Q: The target is a glutaredoxin domain-containing protein from Ardenticatenales, with this sequence: MNLFQRKRQRPFIYPTERRDIELVMYARTFGCWDQARAEAWLREHSIPYRVVDISREPGAAERLLHWVGYLSVPTFIIARPGEDEPIAPPEPLNGRRPRGLHRGTLITEPSNEQLLAFLLDHKLVAIADNELAV

The starting binder is a nanobody, numbered sequentially along its chain: QVQLVESGGGLVQAGGSLRLSCAASGSISSFYEIGWYRQAPGKQRELVAVILSNGSTVYADSVEGRSTISSDNAKNTVYLQLSSLKPEDTAVYYCNANRPSGPNPYEEEEYWGQGTQVTVSS

In silico complex, binder last:
Amino acid sequence: MNLFQRKRQRPFIYPTERRDIELVMYARTFGCWDQARAEAWLREHSIPYRVVDISREPGAAERLLHWVGYLSVPTFIIARPGEDEPIAPPEPLNGRRPRGLHRGTLITEPSNEQLLAFLLDHKLVAIADNELAV
Amino acid sequence: QVQLVESGGGLVQAGGSLRLSCAASGSISSFYEIGWYRQAPGKQRELVAVILSNGSTVYADSVEGRSTISSDNAKNTVYLQLSSLKPEDTAVYYCNANRPSGPNPYEEEEYWGQGTQVTVSS
Repeated sequence: MNLFQRKRQRPFIYPTERRDIELVMYARTFGCWDQARAEAWLREHSIPYRVVDISREPGAAERLLHWVGYLSVPTFIIARPGEDEPIAPPEPLNGRRPRGLHRGTLITEPSNEQLLAFLLDHKLVAIADNELAV
Repeated sequence: QVQLVESGGGLVQAGGSLRLSCAASGSISSFYEIGWYRQAPGKQRELVAVILSNGSTVYADSVEGRSTISSDNAKNTVYLQLSSLKPEDTAVYYCNANRPSGPNPYEEEEYWGQGTQVTVSS
């Protein structure tokens, strides 16, 4: 074992300068575990997002129900800045379960890895590989 | 622990009305979400109507305009009034309630009733 060899560090995730779209999180005021975990991850990586609280914003719960079939939070959408609807209709569920499913402009209750993949697809984040800094 | 008991189901003719009741064994004002789901044979359970923590109500498209959800906090009871009933409304209707589990914001208590059958004949 080479004890002096520096181990590869975790990839560095950072927000891009893209501002023609916005990450919007549909949430509850008193959130669940999935909501708390996703928010902690986004803040850890300084990823900007805007909250739509389904318990406070008129029409938000109805929109979420229409897209997902449940009031499942967190649900993330890709929207134009300041808009509360996706820039394009989410791909239909087609009998699939909504949890973790990448639907183009929408994802419901993602893991942090699924949320990362979603953000990468929309170029809202980028990854730098710290391995070269050894 | 809270128990939820549904009542008011039964057989009703198409075009008729029915009121479902969900009696809770504890205070319903502690729930951030309480309401009704239904499950028809061979289908996934679906939301029908809920009351949110701010008092607003949310309805599925399939019952919009034909249903009213309400609560009586003094009786710890939530009601679902269904009118203009259709055979497609045939399902087991379940009461569901969610609240925080103490001070931890990501721990929840979720409660389900055992369901009441609604059958709408043509």

Where does it sit?

A: On a patch of target loops and helices. Its CDR1 loop meets Arg28, CDR3 covers Phe30, Cys32, Trp33 and Ala36, and CDR2 and the framework reach Ser55, Ala61, Leu65, Tyr70 and Leu71. All structures and binding effects here are computed estimates, untested by experiment.

Q: Is the nanobody swap p.Tyr106Gly harmful or helpful to the complex?

A: Helpful, by prediction, and it becomes the running best. In CDR3, Tyr106 rests against target Trp33 and Ala36, with a backbone hydrogen bond to Trp33. Glycine gives up the ring but still bonds to Trp33 and adds a backbone bond to target Gly31. Its flexibility may let the loop settle closer.

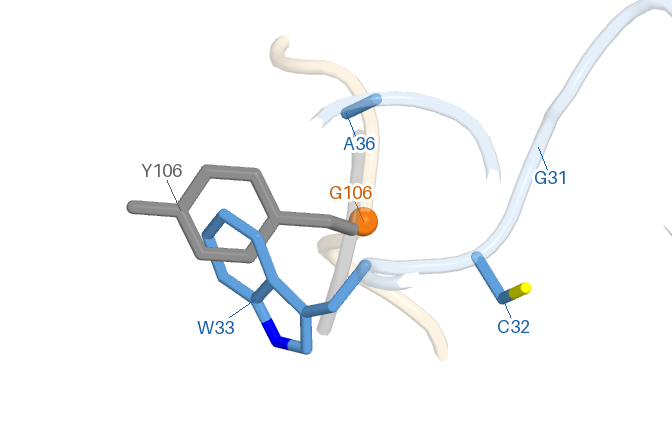
The p.Tyr106Gly swap, old side chain gray and new residue orange, with target Gly31, Cys32, Trp33 and Ala36 in blue. Only one of the repeated predictions is pictured each time, with dashes for its possible hydrogen bonds; the text goes by what most predictions agree on, which may be fewer bonds.

Q: How does p.Gly102Ser compare with the running best in predicted affinity?

A: It falls short. Neither residue at this CDR3 position keeps in touch with the target, so contacts do not explain the loss.

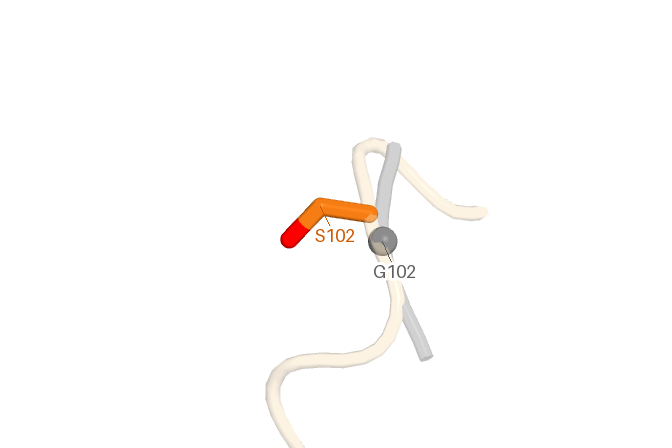
The p.Gly102Ser swap, with no target residue near enough to draw.

Q: Is p.Ser53Gly + p.Tyr59Trp + p.Glu108His an improvement or a regression?

A: A large predicted regression, with no reliable placement on the target. Beforehand, Glu108 lies against target Cys32, while Ser53 and Tyr59 only graze target Ser55 and Leu65, respectively. Any of the swaps could be responsible.

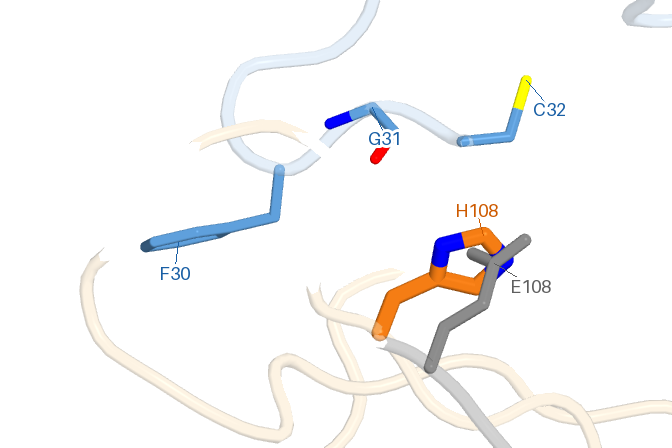
The p.Glu108His swap beside target Phe30, Gly31 and Cys32.

Q: Does p.Glu33Asp + p.Gly106Tyr improve binding, or is it a liability?

A: It is a severe liability in the model, which finds no convincing complex. CDR1's Glu33 forms a salt bridge with target Arg28 in the running best. Since Tyr106 merely restores the starting residue, suspicion falls on aspartate, which keeps the charge but may be too short for that bridge.

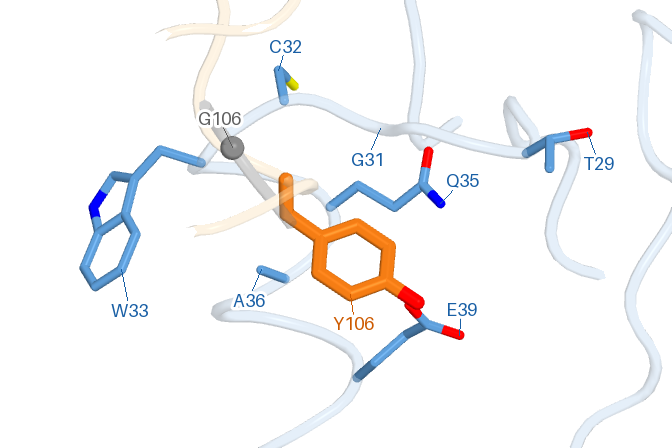
The p.Gly106Tyr swap among target residues including Gly31, Trp33 and Ala36.

Q: Characterise the binding outcome of p.Leu52Phe.

A: Predicted binding is greatly impaired, and the docking becomes uncertain. Leu52 in CDR2 lightly brushes target Ile54, Ala61 and Leu71. An aromatic ring could suit such nonpolar neighbours, but this version of the binder apparently does not accommodate it.

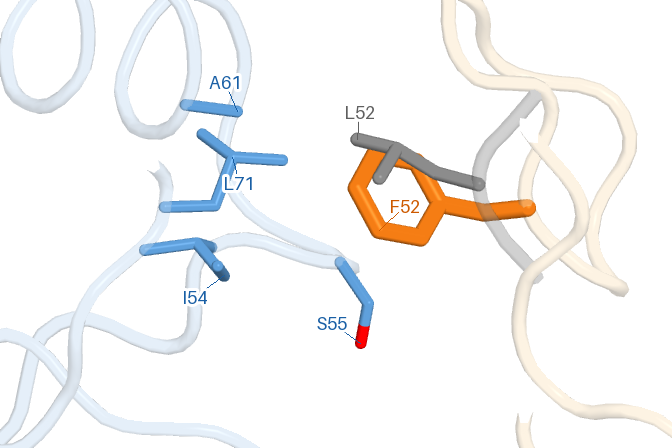
The p.Leu52Phe swap with target Ile54, Ser55, Ala61 and Leu71.

Q: What is the net effect of p.Tyr59Phe + p.Glu108Arg?

A: A large loss in computed binding, with no dependable arrangement. Tyr59 loses its hydroxyl near target Leu65, and the residue against target Cys32 turns from negative to positive. Charge reversal is the more drastic change, but its effect is not isolated.

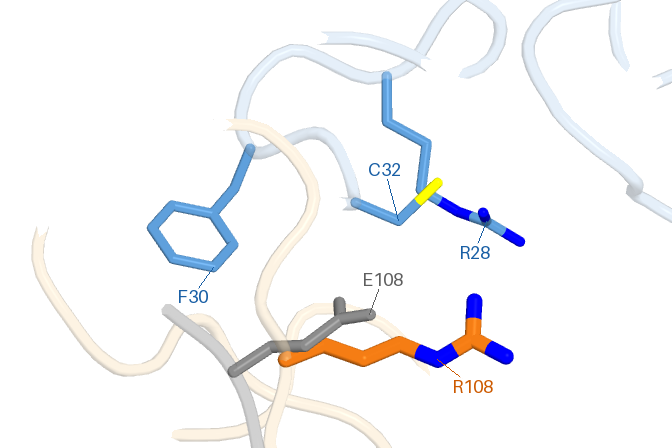
The p.Glu108Arg swap, overlaid on the earlier pose, with target Arg28, Phe30 and Cys32.

Q: Does p.Val50Ile + p.Asn104Ser + p.Gly106Thr harm or help the complex?

A: It is predicted to harm it badly, leaving the binder's position unresolved. Val50 only skims target Leu71, and Asn104 has no lasting contact. Branched threonine may disturb the backbone bonds that Gly106 makes to target Gly31 and Trp33, though the other swaps could contribute.

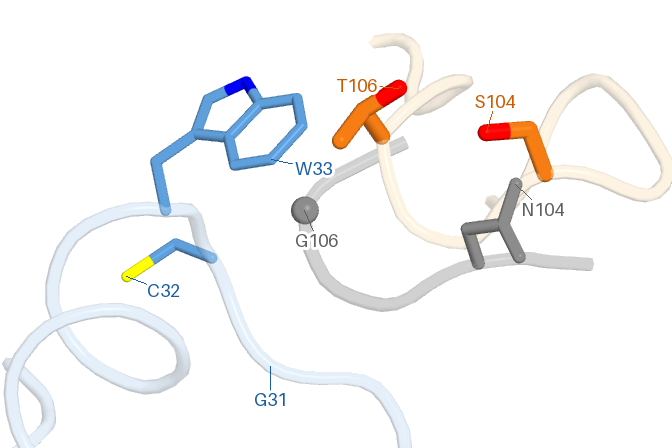
The p.Gly106Thr and p.Asn104Ser swaps, overlaid on the earlier pose, with target Gly31, Cys32 and Trp33.

Q: How does p.Glu33Leu + p.Glu107Tyr measure up to the running best?

A: Its expected affinity falls far short, and no trustworthy complex emerges. Glu107 has no stable partner on the target, whereas Glu33 pairs with target Arg28. Leucine cannot form that salt bridge, a plausible cause of the loss.

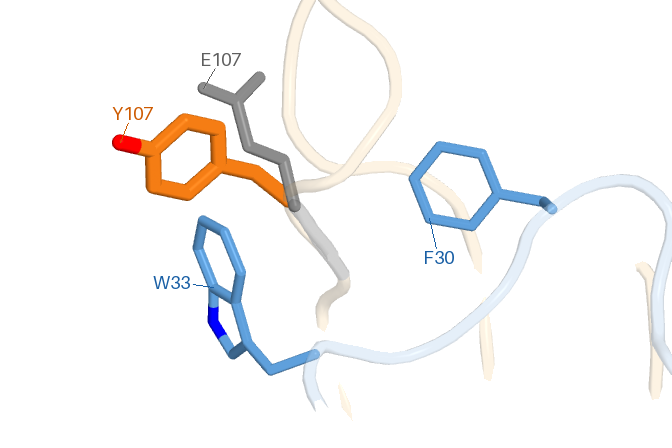
The p.Glu107Tyr swap, overlaid on the earlier pose, with target Phe30 and Trp33.

Q: Is the p.Leu52Gly + p.Pro100Phe + p.Glu107Tyr mutant an advance or a regression?

A: A steep regression in the model, which cannot place it with confidence. Glycine removes the side chain near target Ile54, Ala61 and Leu71. CDR3 also gains two large rings, one replacing the proline against target Phe30. These effects cannot be separated.

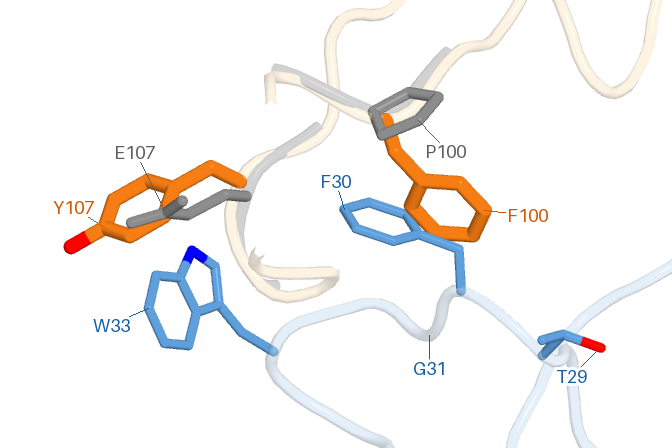
The p.Pro100Phe and p.Glu107Tyr swaps, overlaid on the earlier pose, with target Thr29, Phe30, Gly31 and Trp33.

Q: Does p.Pro100Val + p.Glu107Gln improve binding, or is it a liability?

A: It improves predicted binding, and both swaps join Gly106 in the running best. The contacts do not show why. Val100 touches target Phe30 more lightly than proline does, binder Tyr32 loses its packing on that ring, and position 107 still has no steady partner. A freer backbone or the removal of a negative charge might help.

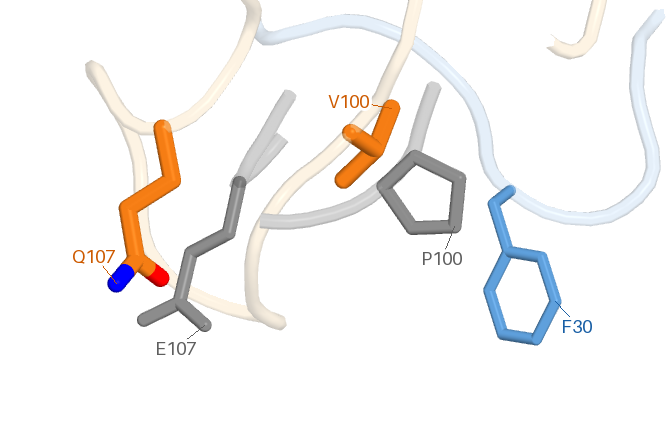
The p.Pro100Val and p.Glu107Gln swaps with target Phe30.

Q: Characterise the outcome of p.Ser56Lys + p.Val100Pro.

A: Modelled binding is impaired. Lys56 in CDR2 gains a salt bridge to target Glu62, where serine has no regular contact. However, the restored Pro100 fails to hold target Phe30, and binder Pro105 comes away from target Trp33. The CDR3 losses may outweigh the new charge pair.

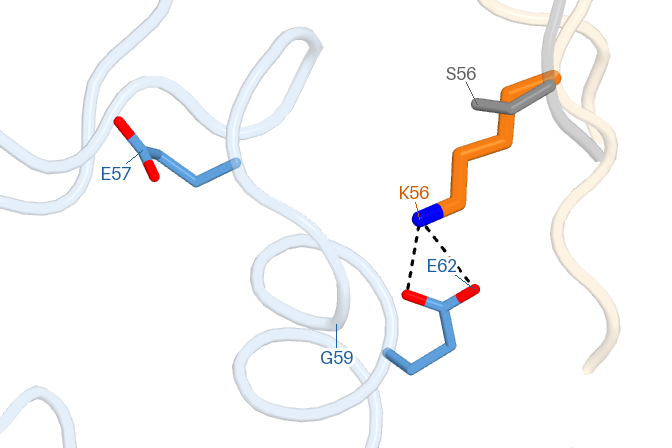
The p.Ser56Lys swap with target Glu57, Gly59 and Glu62.

Q: What is the net effect of p.Glu33Tyr + p.Val100Phe?

A: A large predicted loss, and the binder shifts. Position 33 trades its salt bridge with target Arg28 for packing on target Leu71, while Phe100 lies against Arg28. Binder Tyr32 also moves from Arg28 to Leu71, and Asn54 releases target Ser55. New contacts from framework Tyr37 and Gln44 to target Gly69 and Gly95 apparently cannot compensate.

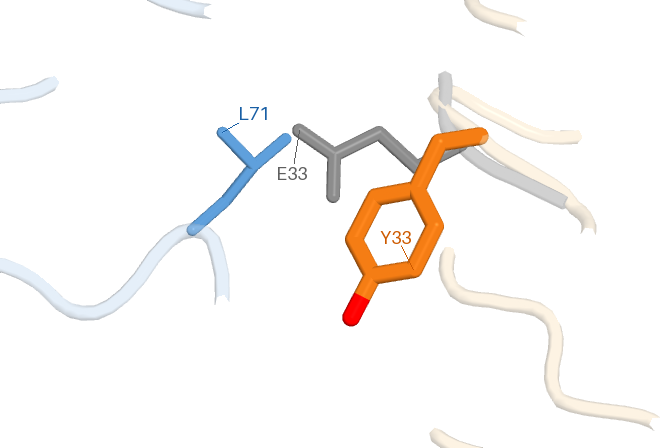
The p.Glu33Tyr swap near target Leu71, with the earlier binder overlaid on the mutant's pose.

Q: Is p.Tyr32Thr + p.Leu52Asp + p.Asn54Thr harmful or helpful?

A: Very harmful, by prediction, with no credible docking. It removes the ring against target Arg28, puts a charge near nonpolar target Ile54, Ala61 and Leu71, and replaces the asparagine that bonds to target Ser55's backbone. Each could be costly.

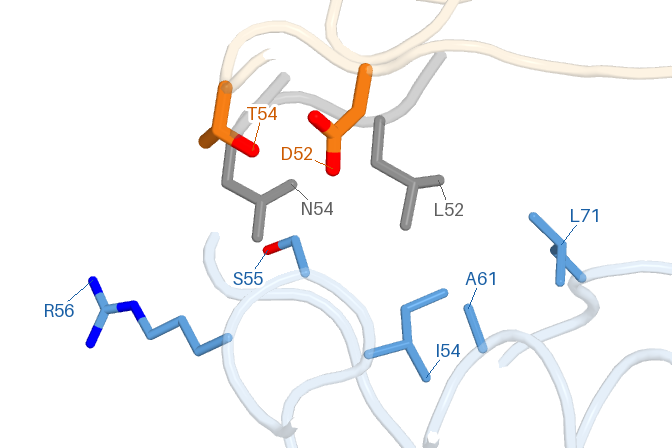
The p.Leu52Asp and p.Asn54Thr swaps, overlaid on the earlier pose, with target Ile54, Ser55, Arg56, Ala61 and Leu71.

Q: How does p.Tyr32Trp + p.Thr57Ile + p.Pro105Val compare with the running best?

A: It falls far below it in computed affinity, and its placement is uncertain. The swaps alter Tyr32 against target Arg28 and Pro105 against target Trp33, and remove a hydroxyl near target Glu62. Those packing contacts may depend on shape more than on hydrophobicity.

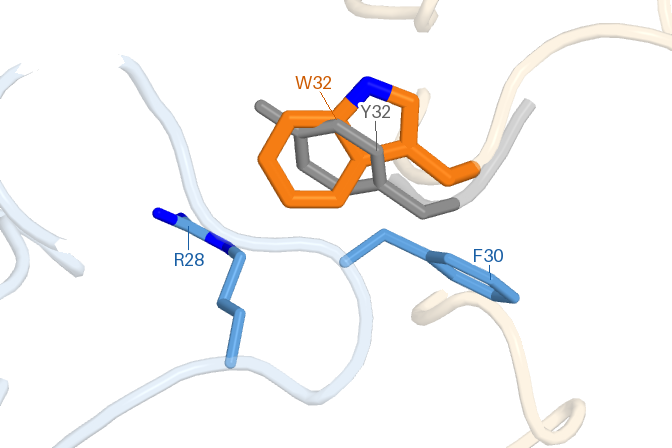
The p.Tyr32Trp swap with target Arg28 and Phe30.

Q: Is p.Asn54Leu + p.Thr57Leu an improvement or a regression?

A: A predicted regression. Leu54 nestles against target Ser55 and Arg56 but lacks asparagine's hydrogen bond to the Ser55 backbone, while position 57 still just grazes target Glu62. Binder Ser56 picks up a bond to that backbone and Val58 meets target Ala61, seemingly without making up the difference.

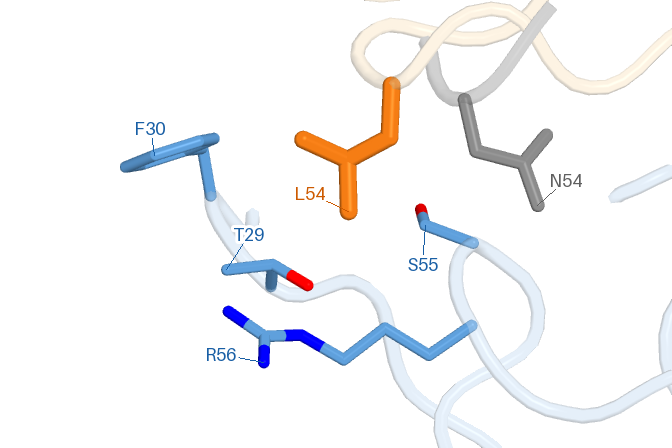
The p.Asn54Leu swap with target Thr29, Phe30, Ser55 and Arg56.

Q: Does p.Asn54Glu + p.Tyr59Asp aid binding, or is it a liability?

A: It is a major predicted liability, with no well-defined complex. Glutamate lacks the hydrogen-bond donor that asparagine can offer target Ser55's backbone, and aspartate brings a charge near hydrophobic target Leu65. Either mismatch may matter.

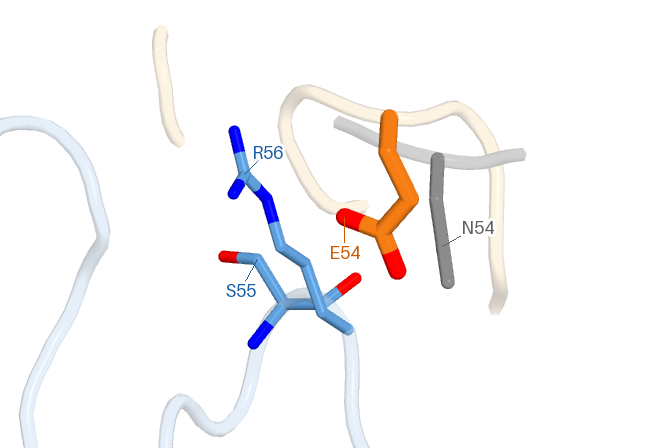
The p.Asn54Glu swap with target Ser55 and Arg56.

Q: What is the net effect of p.Leu52Phe + p.Ser56Lys + p.Asn98Leu?

A: A gain in predicted binding, so this mutant becomes the running best. Phe52 sits against target Ile54, Ser55 and Ala61, which leucine only brushes. Lys56 bridges to target Glu62 and leans on Ser55, and Leu98 just reaches target Arg28, where asparagine has no steady contact. Binder Tyr32, Val50 and Val58 gain packing on target Phe30, Leu71 and Ala61, respectively, while Asn54 loses its packing on Ser55 but keeps its hydrogen bond.

Phe52 and Lys56 each appear in an earlier losing mutant, so their value seems to depend on context. Which accompanying residues make the difference is unresolved.

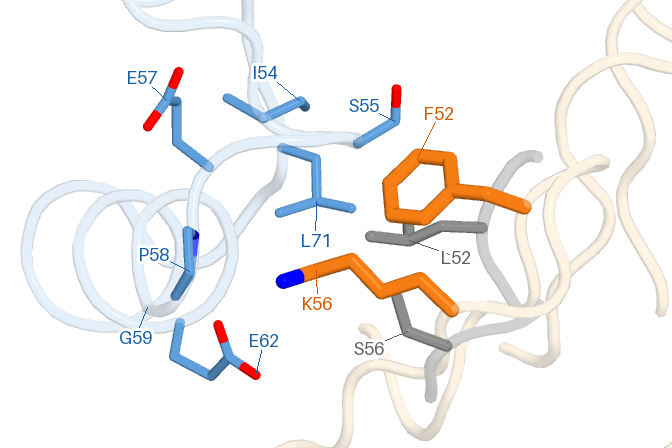
The p.Leu52Phe and p.Ser56Lys swaps among target residues including Ile54, Ser55, Glu62 and Leu71.

Q: Which design is best overall?

A: The one carrying p.Leu52Phe + p.Ser56Lys + p.Asn98Leu + p.Pro100Val + p.Tyr106Gly + p.Glu107Gln. It is predicted to bind far better than the start, with a confidently modelled interface.

Its sequence is: QVQLVESGGGLVQAGGSLRLSCAASGSISSFYEIGWYRQAPGKQRELVAVIFSNGKTVYADSVEGRSTISSDNAKNTVYLQLSSLKPEDTAVYYCNALRVSGPNPGQEEEYWGQGTQVTVSS

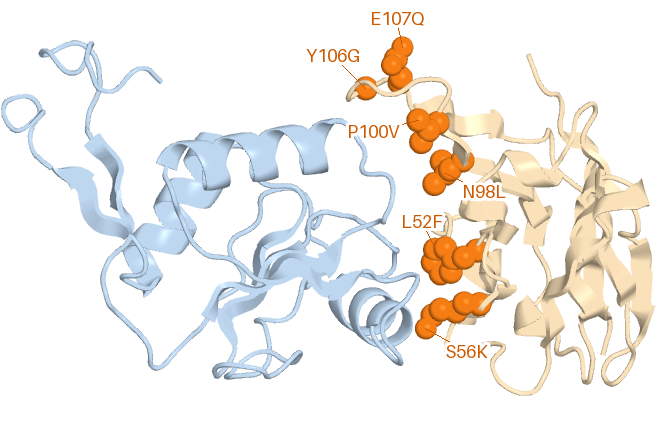
The whole final complex, target pale blue and binder pale orange, with side chains that differ from the start as orange spheres.

Q: What does this target want from a binder?

A: Around target Arg28 and Phe30, the predictions favor a salt bridge from Glu33, aromatic packing from Tyr32 and a compact Val100. Further along CDR3, they favor Pro105 against target Trp33 and Ala36, Glu108 against target Cys32, and glycine at 102 and 106.

Across target Ile54, Ala61, Leu65 and Leu71, they favor a nonpolar surface of Leu47, Val50, Phe52 and Val58, with Phe52 supported only alongside its companion swaps. Polar links border that surface: binder Asn54 to target Ser55's backbone, Lys56 to target Glu62, and the Arg45 backbone to target Tyr70.

They disfavor replacing binder Glu33, Asn54 or Glu108, putting acids at 52 or 59, and placing aromatic rings at 100 or 106. Most of those warnings come from combined swaps, so they are less certain for any single position.